# Sequence variants of a nanobody against CHCHD7

The target is human coiled-coil-helix-coiled-coil-helix domain-containing protein 7 (CHCHD7).

Target sequence: MPSVTQRLRDPDINPCLSESDASTRCLDENNYDRERCSTYFLRYKNCRRFWNSIVMQRRKNGVKPFMPTAAERDEILRAVGNMPY

Starting nanobody, numbered sequentially along the chain: EVQLVESGGGLVQPGRSLTLSCAASGFTFSSYGMGWYRQAPGKQRELVALISSGSTLYADSVKGRFTISRDNAKNSIYLQMNSLRPEDTALYYCAKPEYSWNYFTEKAMDYWGQGTQVTVSS

Predicted structure:
Amino acid sequence: MPSVTQRLRDPDINPCLSESDASTRCLDENNYDRERCSTYFLRYKNCRRFWNSIVMQRRKNGVKPFMPTAAERDEILRAVGNMPY
Amino acid sequence: EVQLVESGGGLVQPGRSLTLSCAASGFTFSSYGMGWYRQAPGKQRELVALISSGSTLYADSVKGRFTISRDNAKNSIYLQMNSLRPEDTALYYCAKPEYSWNYFTEKAMDYWGQGTQVTVSS
């Protein structure tokens, strides 16, 4: 079984890893001043909101896995054209 | 309103056991994965255990000693802590994500309790 850390960082399961990492880097670089990092927190929140909408559509349509894999998410983002988060 | 209320913390000697409880309200409890986290003074908050409808995950430092469980009828999750060590001393938090699928990282946890203190010392 992969470790807890490996499972939590699996890109096929967790779509917003880079956004989460960017918010962590912002905090590290700014002495944990959350006000200076609000744009990164918003981007992470919007990322989760976007992929939740896709999960809901796939559940409704019976398409599995409900959370698209990393490769499928790349295809979806290319089809959207503009970065939605 | 989402509320998470931890209880069951205390001062115990090494090798003893404690059971923490988290009473949850304001959402459809059974739909969400949830977790226990802890934060020792001067350290980053860290994952202890996660529970979903069908599986559990444990941090390596607690595997074999701690057990997470849930009771959907009581809208509660629990953390059974056995063979406690001084290194387990921390403020323990119950946490819930905004989205039911998104419980795999601490940053996915949008709602937190106030915490319950566990102190393990001789």
């Amino acid at each position: 079984m992969p470790s807890v850390t490996q499972r939590l960082r699996d890109p096929d399961i967790n779509p917003c890893l880079s956004e989460s990492d960017a918010s962590t880097r912002c905090l590290d670089e700014n002495n944990y001043d959350r006000e200076r990092c609000s744009t990164y927190f918003l981007r992470y929140k919007n990322c989760r909101r976007f992929w939740n909408s896709i999960v809901m559509q796939r559940r409704k349509n019976g398409v599995k896995p409900f959370m698209p894999t990393a490769a499928e998410r790349d295809e979806i983002l290319r089809a959207v054209g503009n970065m939605p988060y | 309103e989402v509320q998470l209320v931890e209880s069951g913390g205390g001062l115990v000697q090494p090798g003893r056991s404690l059971t923490l409880s988290c009473a949850a309200s304001g959402f459809t409890f059974s739909s969400y994965g949830m977790g226990w986290y802890r934060q020792a003074p001067g350290k980053q908050r860290e994952l202890v255990a996660l529970i979903s409808s069908g599986s559990t995950l444990y941090a390596d430092s607690v595997k074999g000693r701690f057990t997470i469980s849930r009771d959907n009828a009581k809208n509660s999750i629990y953390l059974q802590m056995n063979s406690l060590r001084p290194e387990d001393t921390a403020l323990y938090y119950c946490a819930k994500p905004e989205y039911s699928w998104n419980y795999f990282t601490e940053k996915a946890m949008d709602y937190w309790g106030q915490g319950t203190q566990v102190t393990v010392s001789s």

All structures and binding outcomes here are computed predictions, not measurements.

1. The first variant combines Y58W in the binder's CDR2 with S100Y and F104M in CDR3. Against the parent sequence, here the starting nanobody, it is predicted to lose on binding. Neither molecule settles into a reliable position on the target, so contacts cannot explain the loss. The edits are dropped.

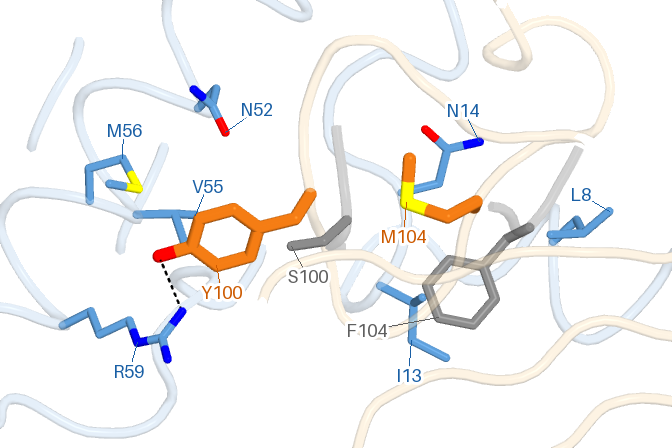
Binder edits S100Y and F104M, with old side chains in gray, new ones in orange, and target residues including L8, I13, N52 and R59 in blue. Only one of the repeated predictions is pictured each time, with dashes for its possible hydrogen bonds; some don't hold up in repeat predictions, and the text doesn't count them.

2. This variant makes G33Y in CDR1, with S100D and A108G in CDR3. Predicted target engagement improves relative to the parent sequence. The binder now takes a defined position, in which its D100 forms a salt bridge with target R59. Binder G108 grazes target Y44 and R48, while binder Y33 makes no consistent contact. Charge pairing and the room left by glycine may both help, but the gain cannot be assigned to one edit. All three enter the parent sequence.

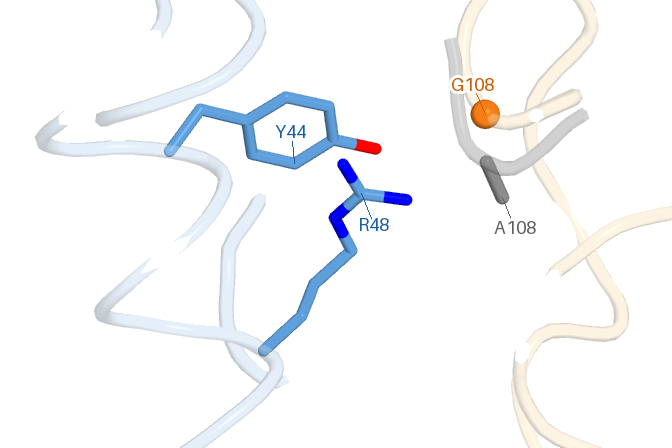
Binder edit A108G beside target Y44 and R48.

3. Next come G108A and D110K, both in CDR3. The way I see it, the pair is a large predicted loss for binding. In the parent sequence, G108 lies lightly against target Y44 and R48, and binder D110 forms a salt bridge with that arginine. The variant cannot be placed reliably. Lysine may be repelled by the arginine, and alanine's methyl group may crowd the surface, but these effects are not separated. Neither edit is kept.

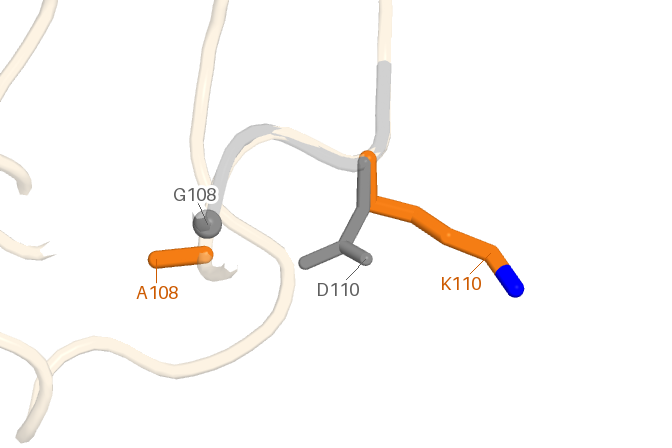
Binder edits G108A and D110K, with the old binder overlaid on the new placement and no target residue near enough to draw.

4. Against the parent sequence, the single CDR3 edit D100I is expected to lose heavily on binding. Isoleucine cannot reproduce aspartate's salt bridge with target R59, and the modelled complex becomes uncertain. This suggests that the charge pair helps hold the loop in place. The binder keeps D100.

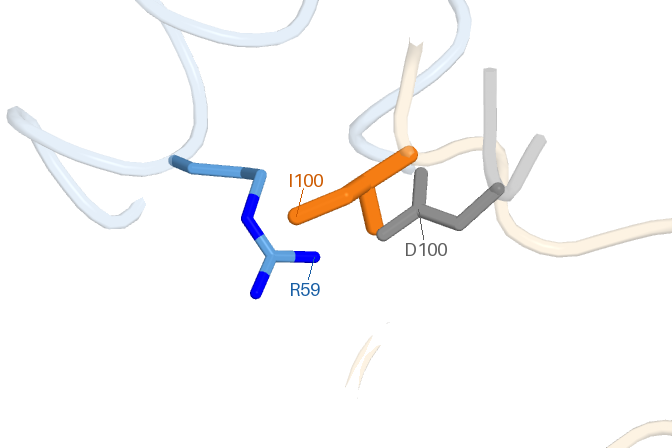
Binder edit D100I beside target R59.

5. With W101F and G108A in CDR3, computed target engagement is sharply reduced relative to the parent sequence. Binder W101 rests against target P15, R48, N52, V55 and M67 and hydrogen-bonds to N52, whereas the variant has no dependable binding arrangement. Phenylalanine is smaller and lacks the indole NH, which could cost both packing and a hydrogen bond. Alanine near target Y44 and R48 may also contribute. Both edits are discarded.

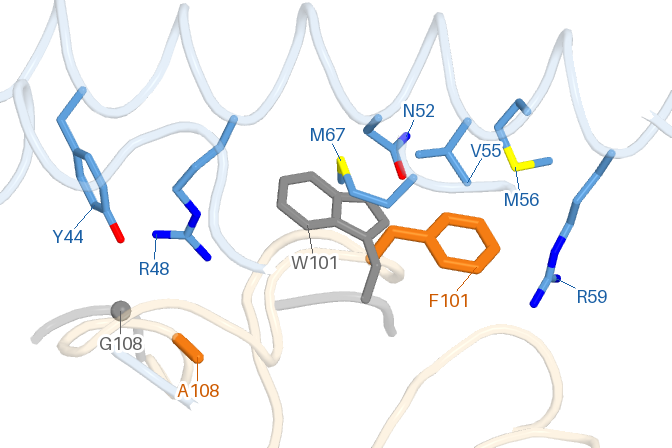
Binder edits W101F and G108A among target residues including Y44, R48, N52, V55 and M67.

6. I read the CDR3 edit D100M as a large predicted loss for binding against the parent sequence. The acid that pairs with target R59 is removed, and the binder's position is again unresolved. Flexible methionine fares poorly, as branched isoleucine does, so the missing charge is a likelier cause than side-chain shape. Binder D100 stays.

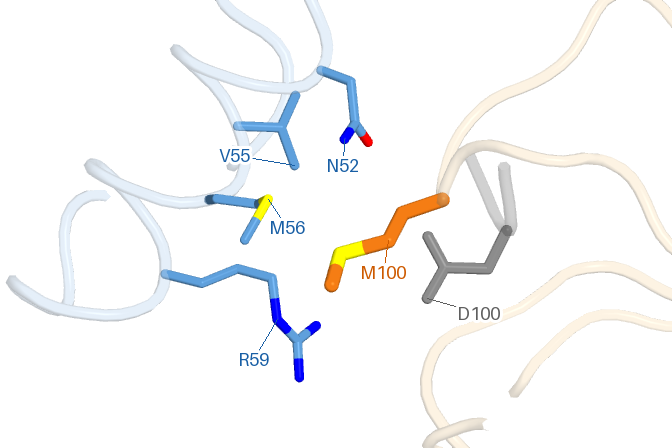
Binder edit D100M with target N52, V55, M56 and R59.

7. Against the parent sequence, N102D in CDR3 is predicted to win on binding. Asparagine only brushes target R48, but aspartate lies against it and forms a salt bridge. The two side chains are similar in size, which points to charge as the useful difference. Elsewhere, binder L57, Y103 and F104 gain contact with target R7, L8 and I13, respectively, while the binder's framework residue Q44 leaves target Y32. N102D is carried forward.

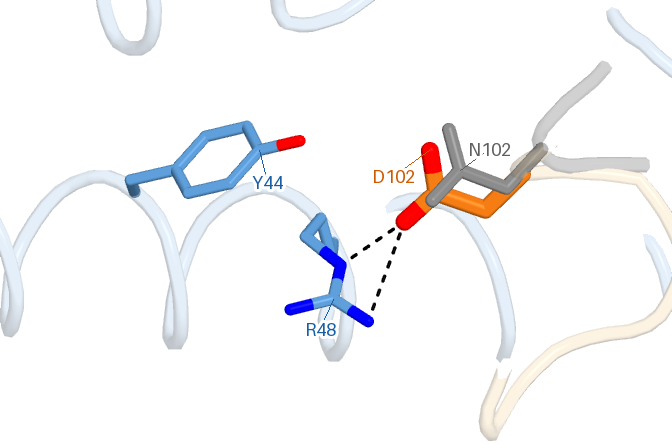
Binder edit N102D beside target Y44 and R48.

8. The predicted effect of Y99H, in CDR3, is much weaker target engagement than in the parent sequence. Binder Y99 lies across target R48, R49 and N52, but with histidine no trustworthy complex emerges. The smaller, more polar ring may cover this stretch of helix less well. Tyrosine is retained.

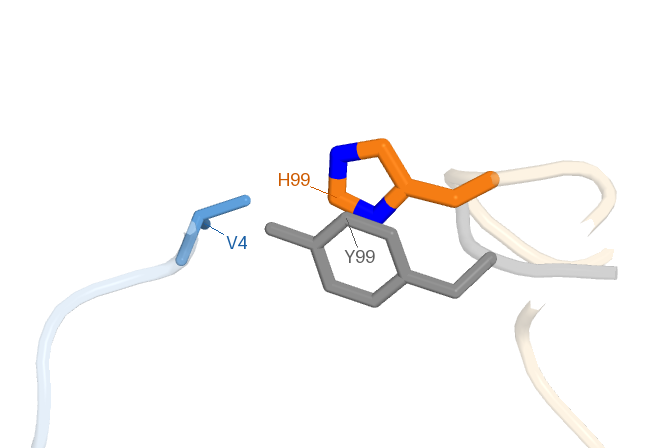
Binder edit Y99H with target V4, the old binder overlaid on the new placement.

9. This variant pairs Y103D with K107I in CDR3. To my eye, it is a loss for modelled binding against the parent sequence. Binder position 103 trades contact with target L8 for hydrogen bonds to target S20 and Y44. Binder K107 hydrogen-bonds to target S20 and T24 and leans on S20 and Y44, whereas isoleucine nestles against target S23, T24, L27, F41 and Y44. The binder also shifts: its L57 leaves target R7, its F104 exchanges target I13 and N14 for V4, and its Q44 regains target Y32. Binder R45 ends up near the like-charged target R34. These disturbances may outweigh the new contacts, though neither edit can be blamed alone. The parent sequence stands.

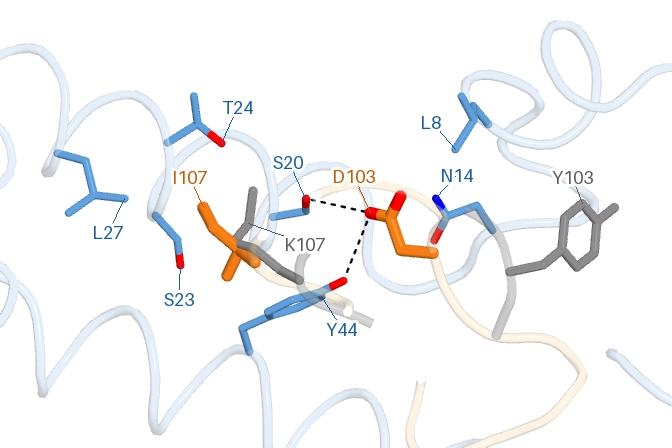
Binder edits K107I and Y103D with target residues including L8, S20, T24, L27 and Y44.

10. Against the parent sequence, the CDR3 edits T105D and K107L are expected to win on binding. Aspartate preserves threonine's hydrogen bond to target Y44, settles against that residue and adds a hydrogen bond to target S20. Leucine gives up lysine's hydrogen bonds to target S20 and T24 and fits against target S23, L27, F41 and Y44. The edits may be complementary, with one taking over a polar partner while the other covers a largely hydrophobic patch. Binder Q44 also returns to target Y32, and binder F104 reaches target P15. Both edits join the parent sequence.

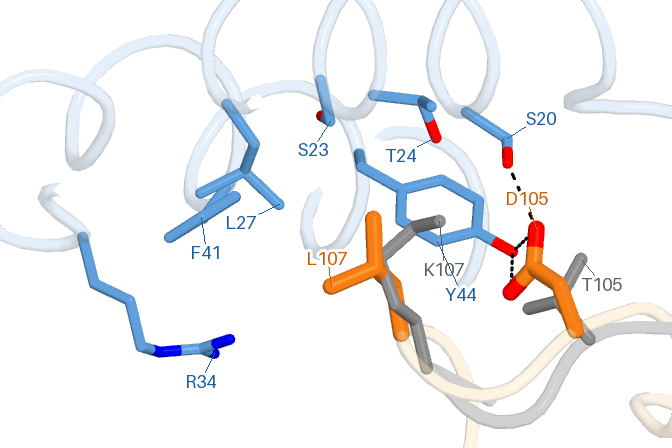
Binder edits K107L and T105D with target residues including S20, S23, L27, F41 and Y44.

11. With W101V and D102Q in CDR3, predicted target engagement falls far below that of the parent sequence. Binder W101 spans target P15, R48, W51, N52, V55 and M67, and binder D102 pairs with target R48. The variant finds no well-defined position. Valine is probably too small for that surface and glutamine cannot form the salt bridge, but their shares of the loss are unknown. Neither is kept.

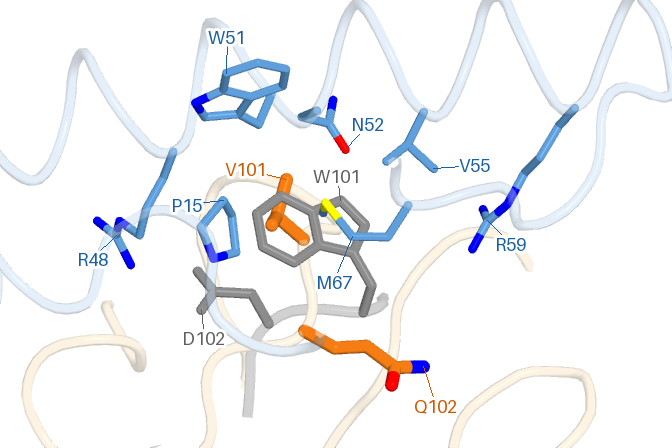
Binder edits W101V and D102Q with target residues including P15, R48, W51, N52 and M67.

12. As I read it, the CDR3 edit Y103D on its own is a large predicted loss for binding against the parent sequence. Tyrosine rests on target L8, while the aspartate variant cannot be positioned with confidence. A short, charged side chain is plausibly a poor partner for leucine. This hints that Y103D contributes to the loss in variant 9, although the parent sequence differs. Binder Y103 stays.

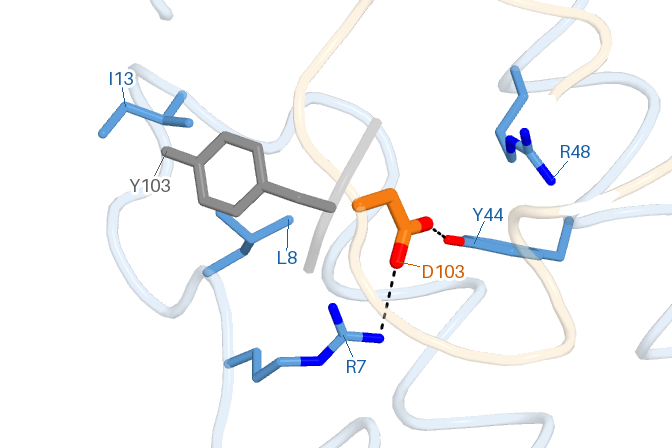
Binder edit Y103D with target R7, L8, I13, Y44 and R48.

13. Against the parent sequence, D102L in CDR3 is predicted to lose heavily on binding. Leucine still lies against target R48, but the salt bridge is gone. Binder F104 also loses target I13, N14 and P15, and both it and binder Y103 now touch target V4. Together with the N102D result, this suggests that position 102 needs the negative charge as well as contact. The edit is dropped.

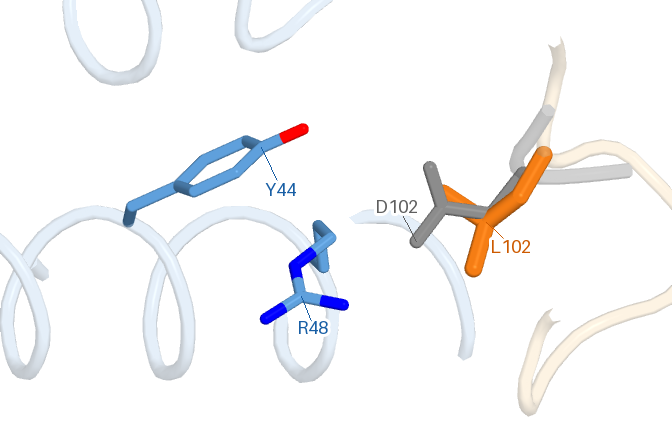
Binder edit D102L beside target Y44 and R48.

14. The computed effect of Y99V with D105T, both in CDR3, is greatly reduced target engagement relative to the parent sequence. Valine keeps tyrosine's contact with target N52 but loses R48 and R49. Threonine touches target R7, and aspartate's hydrogen bonds to target S20 and Y44 disappear. Binder W101 exchanges target V55 for N14, binder Y103 leaves target L8, and binder F104 leaves target I13. New contacts from binder L47 to target T5 and from binder D60 to target V4 apparently do not compensate. Either edit could drive the rearrangement, and neither is kept.

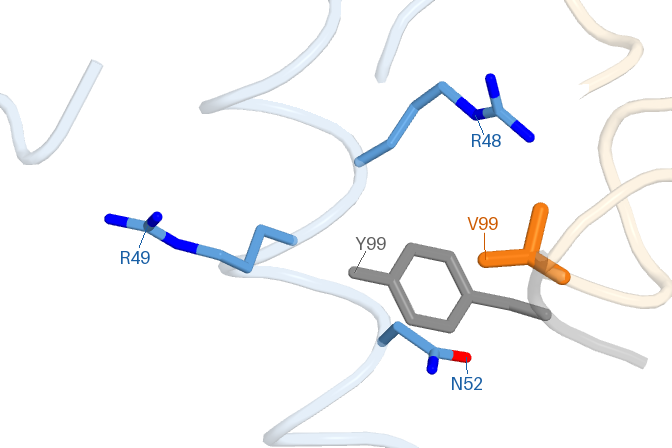
Binder edit Y99V with target R48, R49 and N52.

The best design overall is variant 10, which carries G33Y, S100D, N102D, T105D, K107L and A108G. Its interface is modelled with confidence, and its predicted binding is far better than the starting nanobody's.

Final sequence: EVQLVESGGGLVQPGRSLTLSCAASGFTFSSYYMGWYRQAPGKQRELVALISSGSTLYADSVKGRFTISRDNAKNSIYLQMNSLRPEDTALYYCAKPEYDWDYFDELGMDYWGQGTQVTVSS

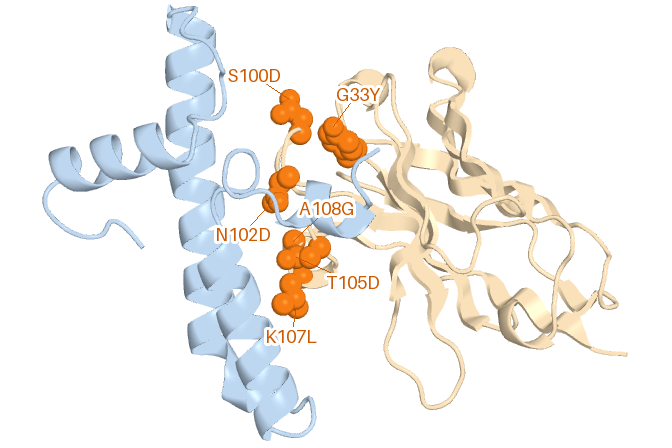
The whole final complex, with the target in pale blue, the binder in pale orange and side chains that differ from the start as orange spheres.

Against CHCHD7, the predictions favor a CDR3 that combines acids with large hydrophobic side chains. Binder D100 pairs with target R59, binder D102 and D110 pair with target R48, and binder D105 hydrogen-bonds to target S20 and Y44. The binder's aromatic Y99 and W101 cover the helix around target N52, its Y103 and F104 cover target L8 and the nearby loop, and its L107 meets target L27, F41 and Y44. Binder G108 hydrogen-bonds through its backbone to target R48.

Single edits give the clearest guidance: avoid hydrophobic replacements at binder positions 100 and 102, histidine at 99 and aspartate at 103. Combined edits suggest, less directly, that the predictions also disfavor a smaller residue at 101, added bulk at 108 and a positive charge at 110.